# A nanobody against an actinomycete FabZ family dehydratase

The surface this nanobody covers is a patch of strands and connecting loops, including the end of the chain, on a 3-hydroxyacyl-ACP dehydratase of the FabZ family from Actinomycetes. The target sequence may be just one domain of the protein. All structures and binding effects here come from prediction, not from laboratory measurement.

Target: MSELLEAPLVLREHTGDRVVASFAIGAEEPVFAGHYPDFPILPGVLLFDCVHRVVRETAPGPVELSAVDSCRFTGAVYPGDTVTVTLQWKGEQVSATVHSGQQQAAKMKLSYRGVS

Starting nanobody: EVQLVESGGGLVQAGGSLRLSCAASGRTDSIINMGWFRQAPGKERTFVARIGGGGGLTYYADSVKGRFTISRDNAKNTVYLQMNSLKPEDTAIYYCAAIVYSLSRGKQPYWGQGTQVTVSS

Modelled complex:
């Protein structure tokens, strides 16, 4: 009950340096219910967690986030939404977008390092 | 379908260097990562190094860290293994591997034919 996102990841595309994955965000996710009344959880934290989880589950091995190079939040995700994360790799940096339906909710660039 | 062709193996004295190459052809846009494994006589094939599709995420077995470097030339669909400070225990057949992903089959490995590396003392 302490995790920010419990929705299963559904892999839609994994080719070359591109990944597309989706999450069905349930209305029952603890982050939306306010189970932590003194610790508000922003839509950005959820969207970042979605991107980071896709990276961890599709990288060729364990990863460590080394930098948030840029991050812009342009929309909210509501309970019941399906979000789609699209990753595009260049070197150690991933460019990611998060959509809820056709609306972009976030865009970010994150740098990673492989961990043995 | 993906084909992998290794090159660069040979005989070298301990302390020396070799550079292995692996050229990928075919449906290379489906390759999600590439790497190197090795098999010494009488032993099982073991992991050496792996590199992600973007060319930046690299992974190494503990026994080769600091001595071996994996790199990728995305324009040539070629992966390299620079092997420095070679030791007799590095003697093995080195295999290039690629992981290909599709929705219908999931992850599938492809292997090259292998290239012999022999390190004499």
């Amino acid at each position: 009950m302490s995790e920010l996102l419990e929705a299963p990841l559904v892999l839609r595309e994994h080719t070359g340096d591109r990944v597309v994955a989706s999450f069905a965000i349930g209305a029952e996710e603890p982050v939306f219910a306010g189970h932590y009344p003194d610790f508000p959880i922003l839509p950005g934290v959820l969207l970042f967690d979605c991107v980071h989880r896709v990276v961890r589950e599709t990288a060729p091995g364990p990863v460590e986030l080394s930098a948030v190079d840029s991050c812009r939040f342009t929309g909210a995700v509501y309970p019941g939404d399906t979000v789609t994360v699209t990753l595009q790799w260049k070197g150690e940096q991933v460019s990611a977008t998060v959509h809820s339906g056709q609306q972009q909710a976030a865009k970010m660039k994150l740098s990673y390092r492989g961990v043995s | 379908e993906v084909q992998l062709v290794e090159s660069g193996g040979g005989l070298v004295q301990a302390g020396g260097s070799l550079r292995l190459s692996c050229a990928a052809s075919g449906r290379t846009d489906s390759i999600i990562n590439m790497g190197w494994f090795r098999q010494a006589p009488g032993k099982e094939r073991t992991f050496v190094a792996r590199i992600g599709g973007g060319g930046g995420l690299t992974y190494y077995a503990d026994s080769v860290k600091g001595r071996f470097t994996i790199s990728r030339d995305n324009a040539k669909n070629t992966v390299y293994l620079q092997m420095n400070s070679l030791k007799p225990e590095d003697t093995a057949i080195y295999y290039c591997a690629a992981i290909v992903y599709s929705l219908s089959r999931g992850k599938q490995p492809y292997w090259g034919q292998g290239t012999q590396v022999t390190v004499s003392s």

Numbering is sequential along each chain, not an antibody scheme. At the start, binder I32 and Y101 rest against the target stretch from L11 to T15, while N33, R50, L57 and Y59 gather around target P60. Every mutation is in the binder, and each mutant is compared with the working design, the best so far.

## G to P at position 54, T to S at position 58

This CDR2 pair likely makes a far poorer binder, and the model cannot place it reliably. G54 makes a backbone hydrogen bond with target G91, while T58 only grazes target G114. Proline could disrupt that backbone geometry, but the two mutations are not separated.

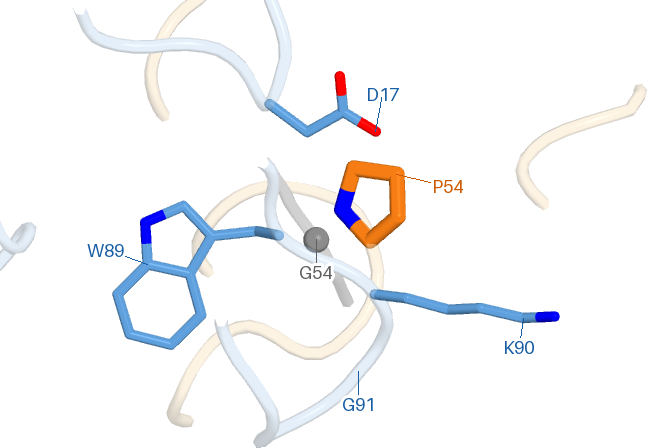
G to P at position 54, overlaid on the earlier pose near target W89 and G91, with the old side chain gray, the new one orange and the target blue. In every panel, a dashed line is a polar contact in that particular model; a bond that most other predictions lack is treated as absent in the text.

## G to R at position 52

The predicted effect of this CDR2 mutation on binding is strongly positive. Glycine hardly reaches target P60. Arginine lies against target P60 and W89, hydrogen-bonds to the backbone of G16 and G91, and forms a salt bridge with D17. Its long stem and charged tip seem to suit this partly apolar, partly polar site. Binder G54 also switches its backbone bond from target G91 to G16. This mutant becomes the working design.

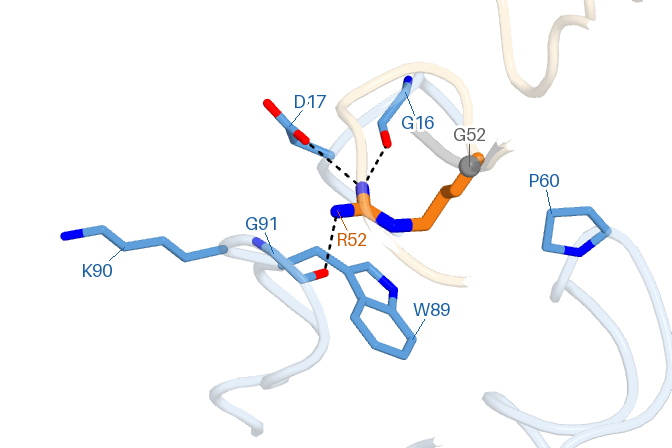
G to R at position 52, with target G16, D17, P60, W89 and G91.

## D to T at position 29, R to K at position 52

These mutations would make binding much weaker on this prediction, which finds no dependable placement. D29 in CDR1 only brushes target T15 and G16. Lysine keeps the charge of R52 but may not reproduce its spread of hydrogen bonds, though T29 could also contribute.

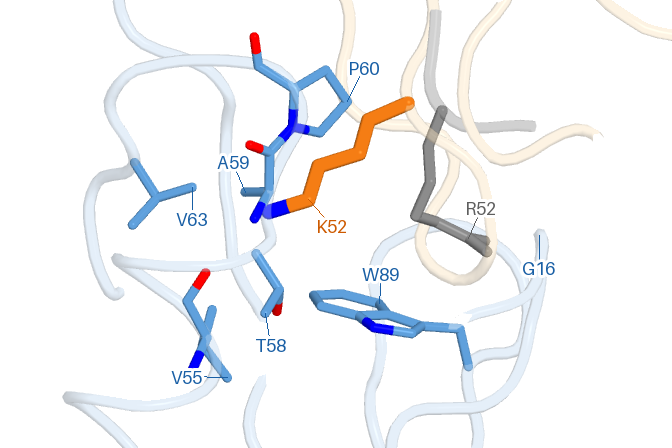
R to K at position 52, overlaid on the earlier pose near target G16, P60 and W89.

## I to T at position 51, Y to W at position 59

For this CDR2 pair, the predicted binding outlook is positive. Either residue at 51 just skims target P60. Tryptophan, like tyrosine, covers target P60, G61, P62 and G114, keeping the hydrogen bond to the P62 backbone but giving up the bond to G61 and the contact with V115. Binder L57 trades target P60 for E92. The broader ring may fit this proline and glycine surface better, but neither mutation is isolated. Both enter the working design.

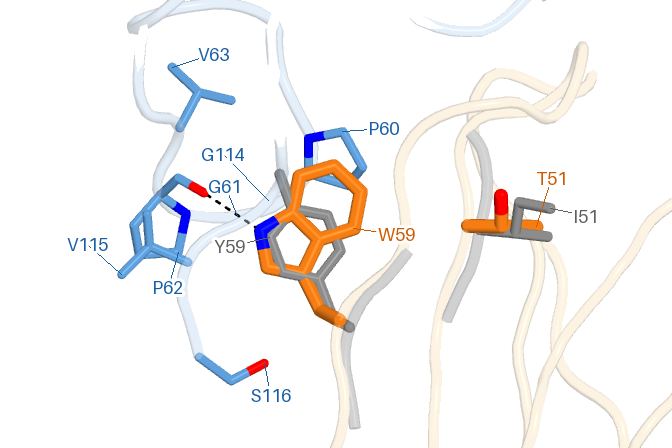
Y to W at position 59 and I to T at position 51, with target P60, G61, P62 and G114.

## D to E at position 29, I to E at position 32

These CDR1 glutamates likely give a far poorer binder, with no trustworthy complex. In the working design, D29 has a backbone bond with target G16, and I32 rests on target H14 and T15. Putting a charge into that apolar contact is a plausible cost.

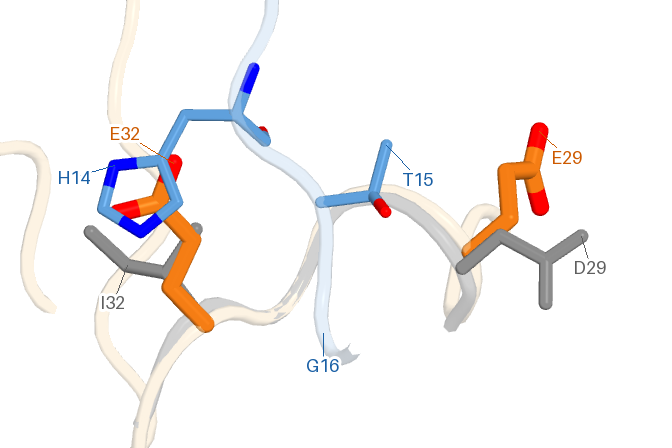
I to E at position 32 and D to E at position 29, overlaid on the earlier pose near target H14, T15 and G16.

## G to R at position 56, W to M at position 59

The computed effect of this CDR2 pair is strongly negative, and its position on the target is uncertain. G56 lies just within reach of target G91 and E92, where arginine might crowd the loop. Methionine lacks the flat ring and hydrogen-bond donor of W59. Either could be responsible.

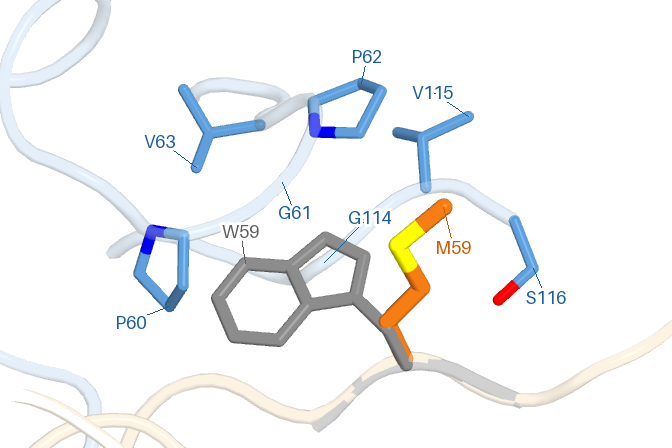
W to M at position 59, overlaid on the earlier pose near target P60, G61 and P62.

## N to Q at position 33, R to G at position 52

Together, these mutations are predicted to make binding weaker. Glutamine in CDR1 meets target P60 as asparagine does. Glycine gives up the hydrogen bonds, salt bridge and packing of R52, the likelier cause of the decline.

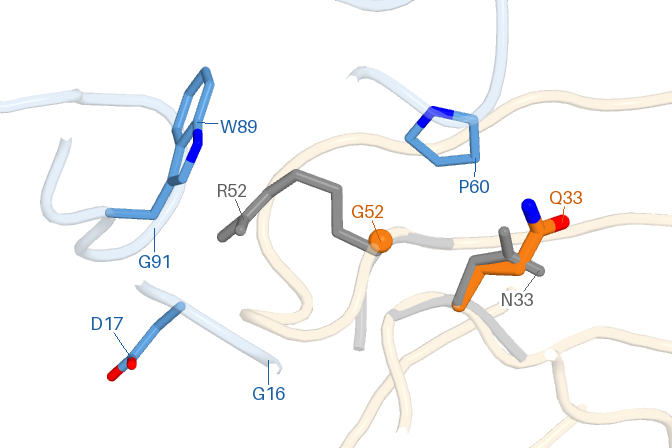
R to G at position 52 and N to Q at position 33, with target D17, P60 and W89.

## R to G at position 52

With this reversion alone, the predicted outlook is strongly negative. Only a faint contact with target P60 remains, supporting arginine's role as an anchor. The loss is larger than with Q33 present, a difference the contacts do not explain.

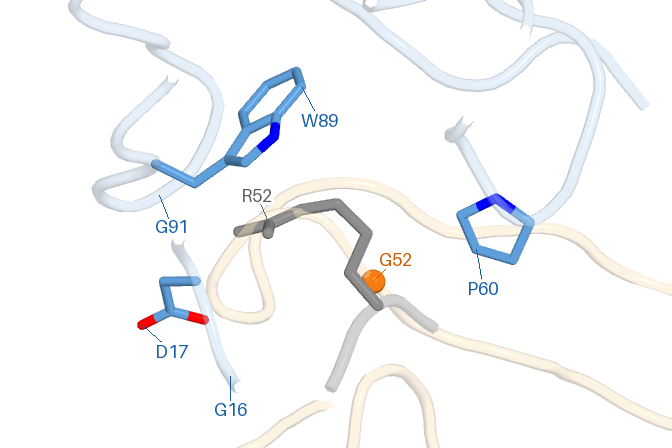
R to G at position 52, with target G16, D17, P60, W89 and G91.

## L to I at position 103

This CDR3 mutant is predicted to be on par with the working design. Both isomers lie against target R12, so branching seems to matter little here. L103 stays.

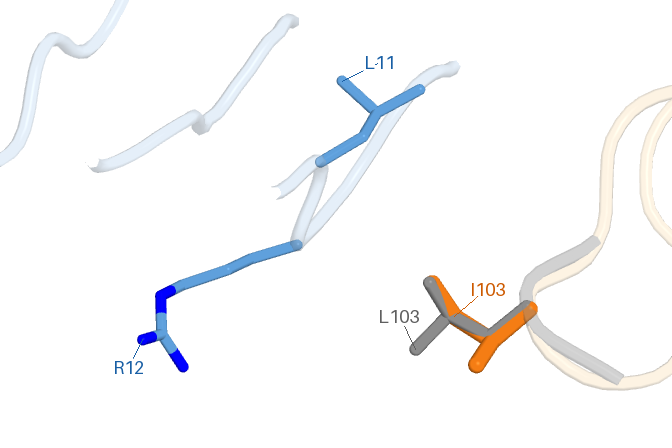
L to I at position 103, with target L11 and R12.

## I to S at position 32

The modelled effect of serine at this CDR1 position is strongly negative. It still meets target H14 but loses T15, probably being too small and polar to replace isoleucine's packing.

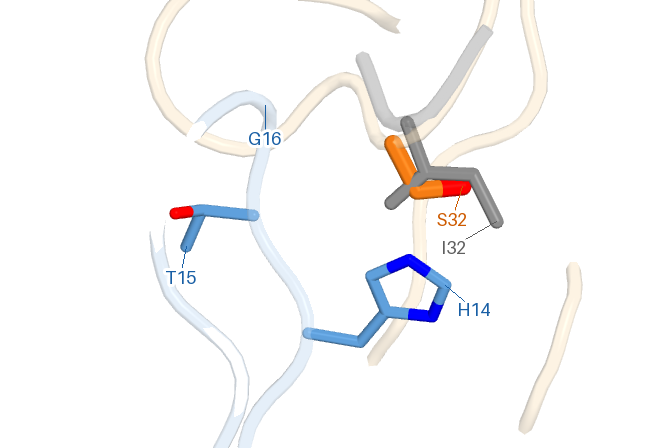
I to S at position 32, with target H14, T15 and G16.

## G to N at position 54

Asparagine in CDR2 would make binding much weaker on this prediction, and no convincing arrangement emerges. G54 bonds with target G16 through its backbone, which asparagine could also do in principle, so the contacts leave the loss unexplained.

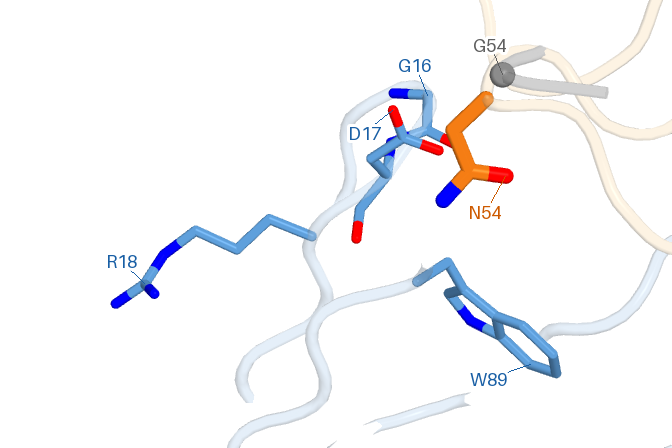
G to N at position 54, overlaid on the earlier pose near target G16 and D17.

## W to R at position 59

For arginine at this CDR2 position, the computed outlook is strongly negative. It merely grazes target G61, P62 and V115, and binder Y60 loses its backbone bond to target S116. Binder L57 gains contacts with target P60 and V63 and a backbone bond to E92, but these apparently cannot replace the ring.

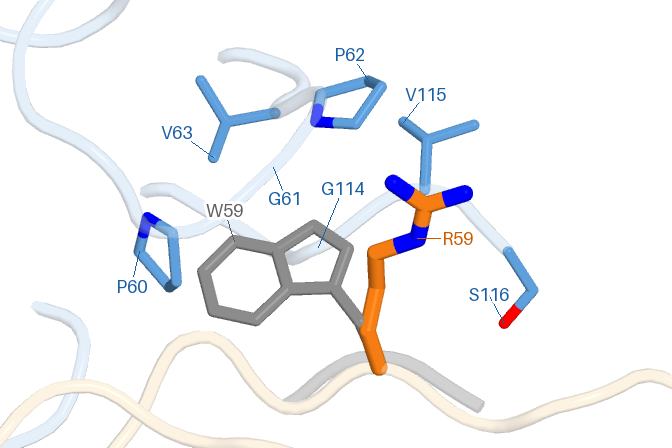
W to R at position 59, with target P60, G61, P62 and V115.

## G to R at position 54

This CDR2 mutant likely binds about as well as the working design. R54 keeps the backbone bond with target G16 and leans against G16 and D17, while binder R52 loses its salt bridge to D17. Gain and loss may cancel. Glycine is evidently not obligatory, but it is retained.

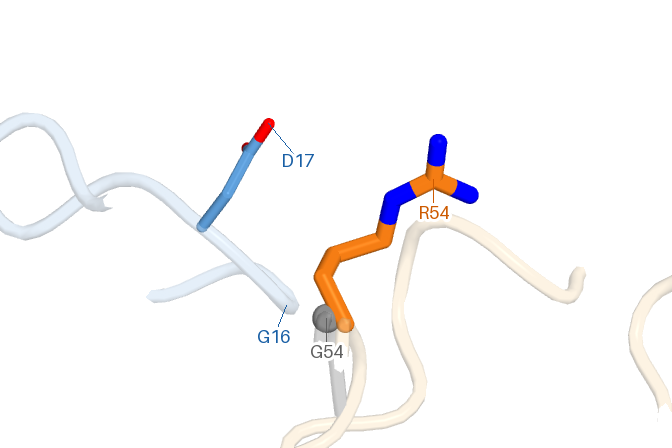
G to R at position 54, with target G16 and D17.

## I to T at positions 31 and 32

The predicted effect of these CDR1 threonines is strongly negative, with no reliable docking. I31 makes a backbone bond with target G16, and I32 covers target H14 and T15. Threonine keeps the branching but is smaller and more polar, which could hurt at either position.

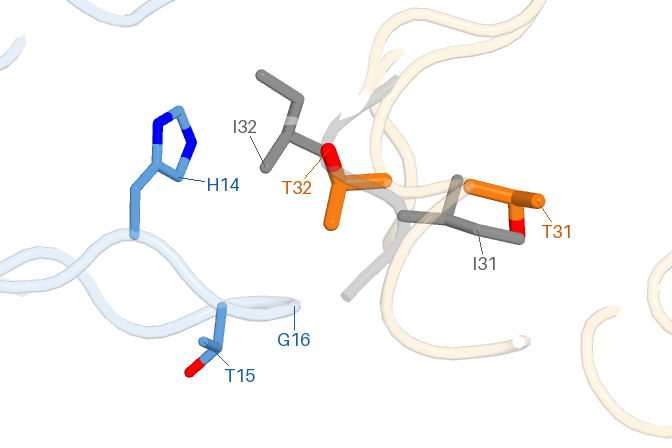
I to T at positions 31 and 32, overlaid on the earlier pose near target H14, T15 and G16.

## R to Q at position 52, L to A at position 57

These CDR2 mutations are expected to make binding much weaker, and the model settles on no clear complex. Glutamine lacks the charge and reach of R52. Alanine is probably too short to span target W89, E92, Y112 and R113 as L57 does. Their shares cannot be separated.

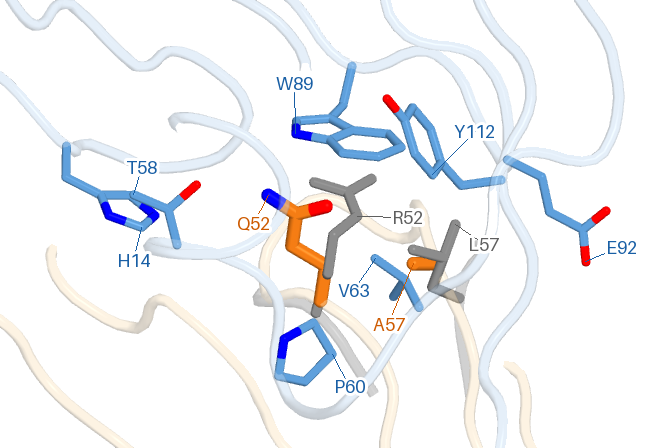
R to Q at position 52 and L to A at position 57, overlaid on the earlier pose near target P60, W89, E92 and Y112.

## I to L at position 32

For leucine in CDR1, the modelled outlook is strongly negative. It still meets target H14 and T15, but binder R52 loses target P60, G54 loses its bond with target G16, and L103 leaves target R12. Isoleucine's exact shape seems to help seat all three loops.

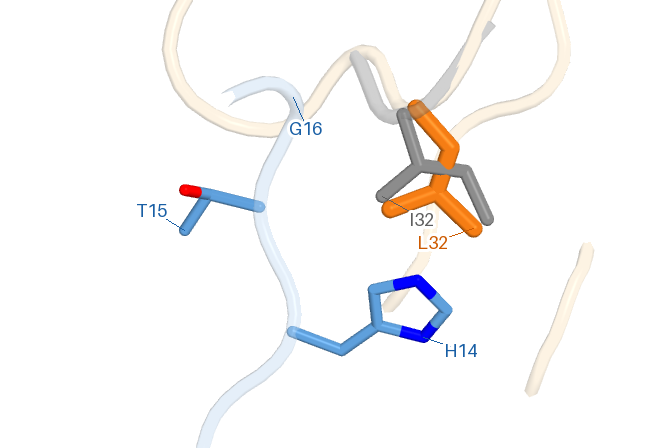
I to L at position 32, with target H14, T15 and G16.

## G to Y at position 53, W to V at position 59

This CDR2 pair likely makes a far poorer binder, whose placement is unresolved. G53 sits lightly against target G16, where tyrosine may not fit, and valine removes the ring over target P60 to P62. Both are plausible causes.

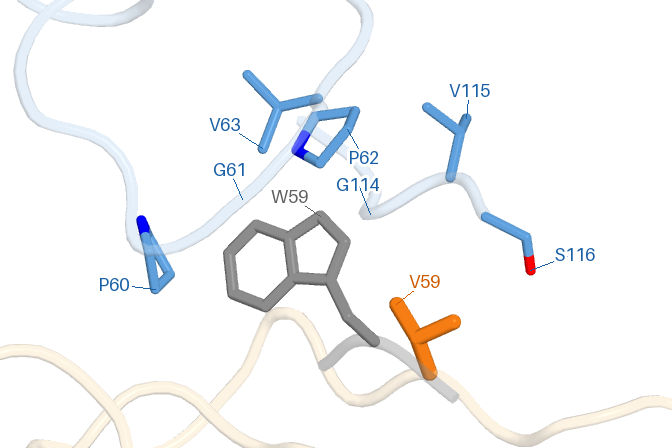
W to V at position 59, with target P60, G61, P62 and G114.

## R to G at position 52, W to Y at position 59

The computed effect of these CDR2 reversions is strongly negative. Tyrosine keeps the ring's packing and regains the bond to the target G61 backbone. Binder L57 shifts from target E92 to P60, and binder K65 replaces Y60 in hydrogen-bonding to target S116. Glycine again strips away the R52 contacts, which is costly on its own, so this says little against tyrosine.

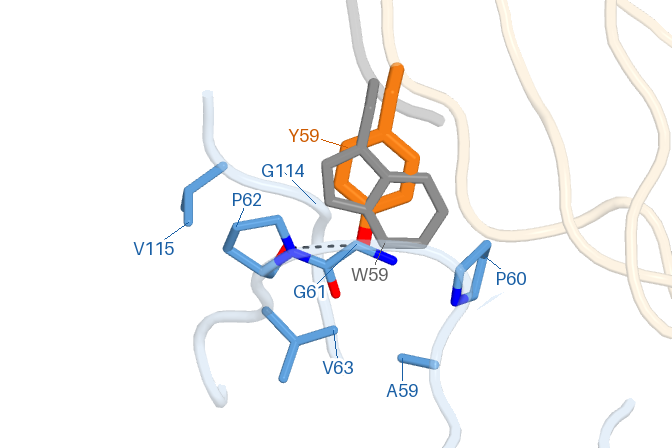
W to Y at position 59, with target P60, G61, P62 and G114.

## What this target wants

The best design carries T51, R52 and W59. It is predicted to bind far better than the start, with a confidently modelled interface.

Final nanobody: EVQLVESGGGLVQAGGSLRLSCAASGRTDSIINMGWFRQAPGKERTFVARTRGGGGLTWYADSVKGRFTISRDNAKNTVYLQMNSLKPEDTAIYYCAAIVYSLSRGKQPYWGQGTQVTVSS

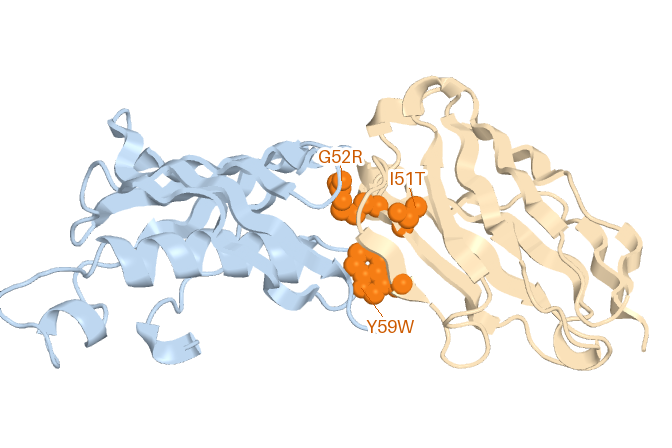
The final complex, with the target pale blue, the binder pale orange and the side chains that differ from the start as orange spheres.

The predictions favor arginine at binder position 52, linking target G16, D17, P60, W89 and G91. They favor an aromatic ring at 59 over target P60 to P62, with tryptophan ahead of tyrosine when accompanied by T51. At 32 they favor isoleucine against target H14 and T15, where even leucine is a poor substitute.

Around these anchors, binder L57 supplies apolar contact with target W89 and Y112, Y101 covers target L11 and H14, and the backbones of 29, 31 and 54 bond with target G16, although their individual contributions are not established. Position 103 accepts leucine or isoleucine, and 54 accepts glycine or arginine. The predictions argue against shortening R52, removing the ring at 59, replacing I32 or putting asparagine at 54.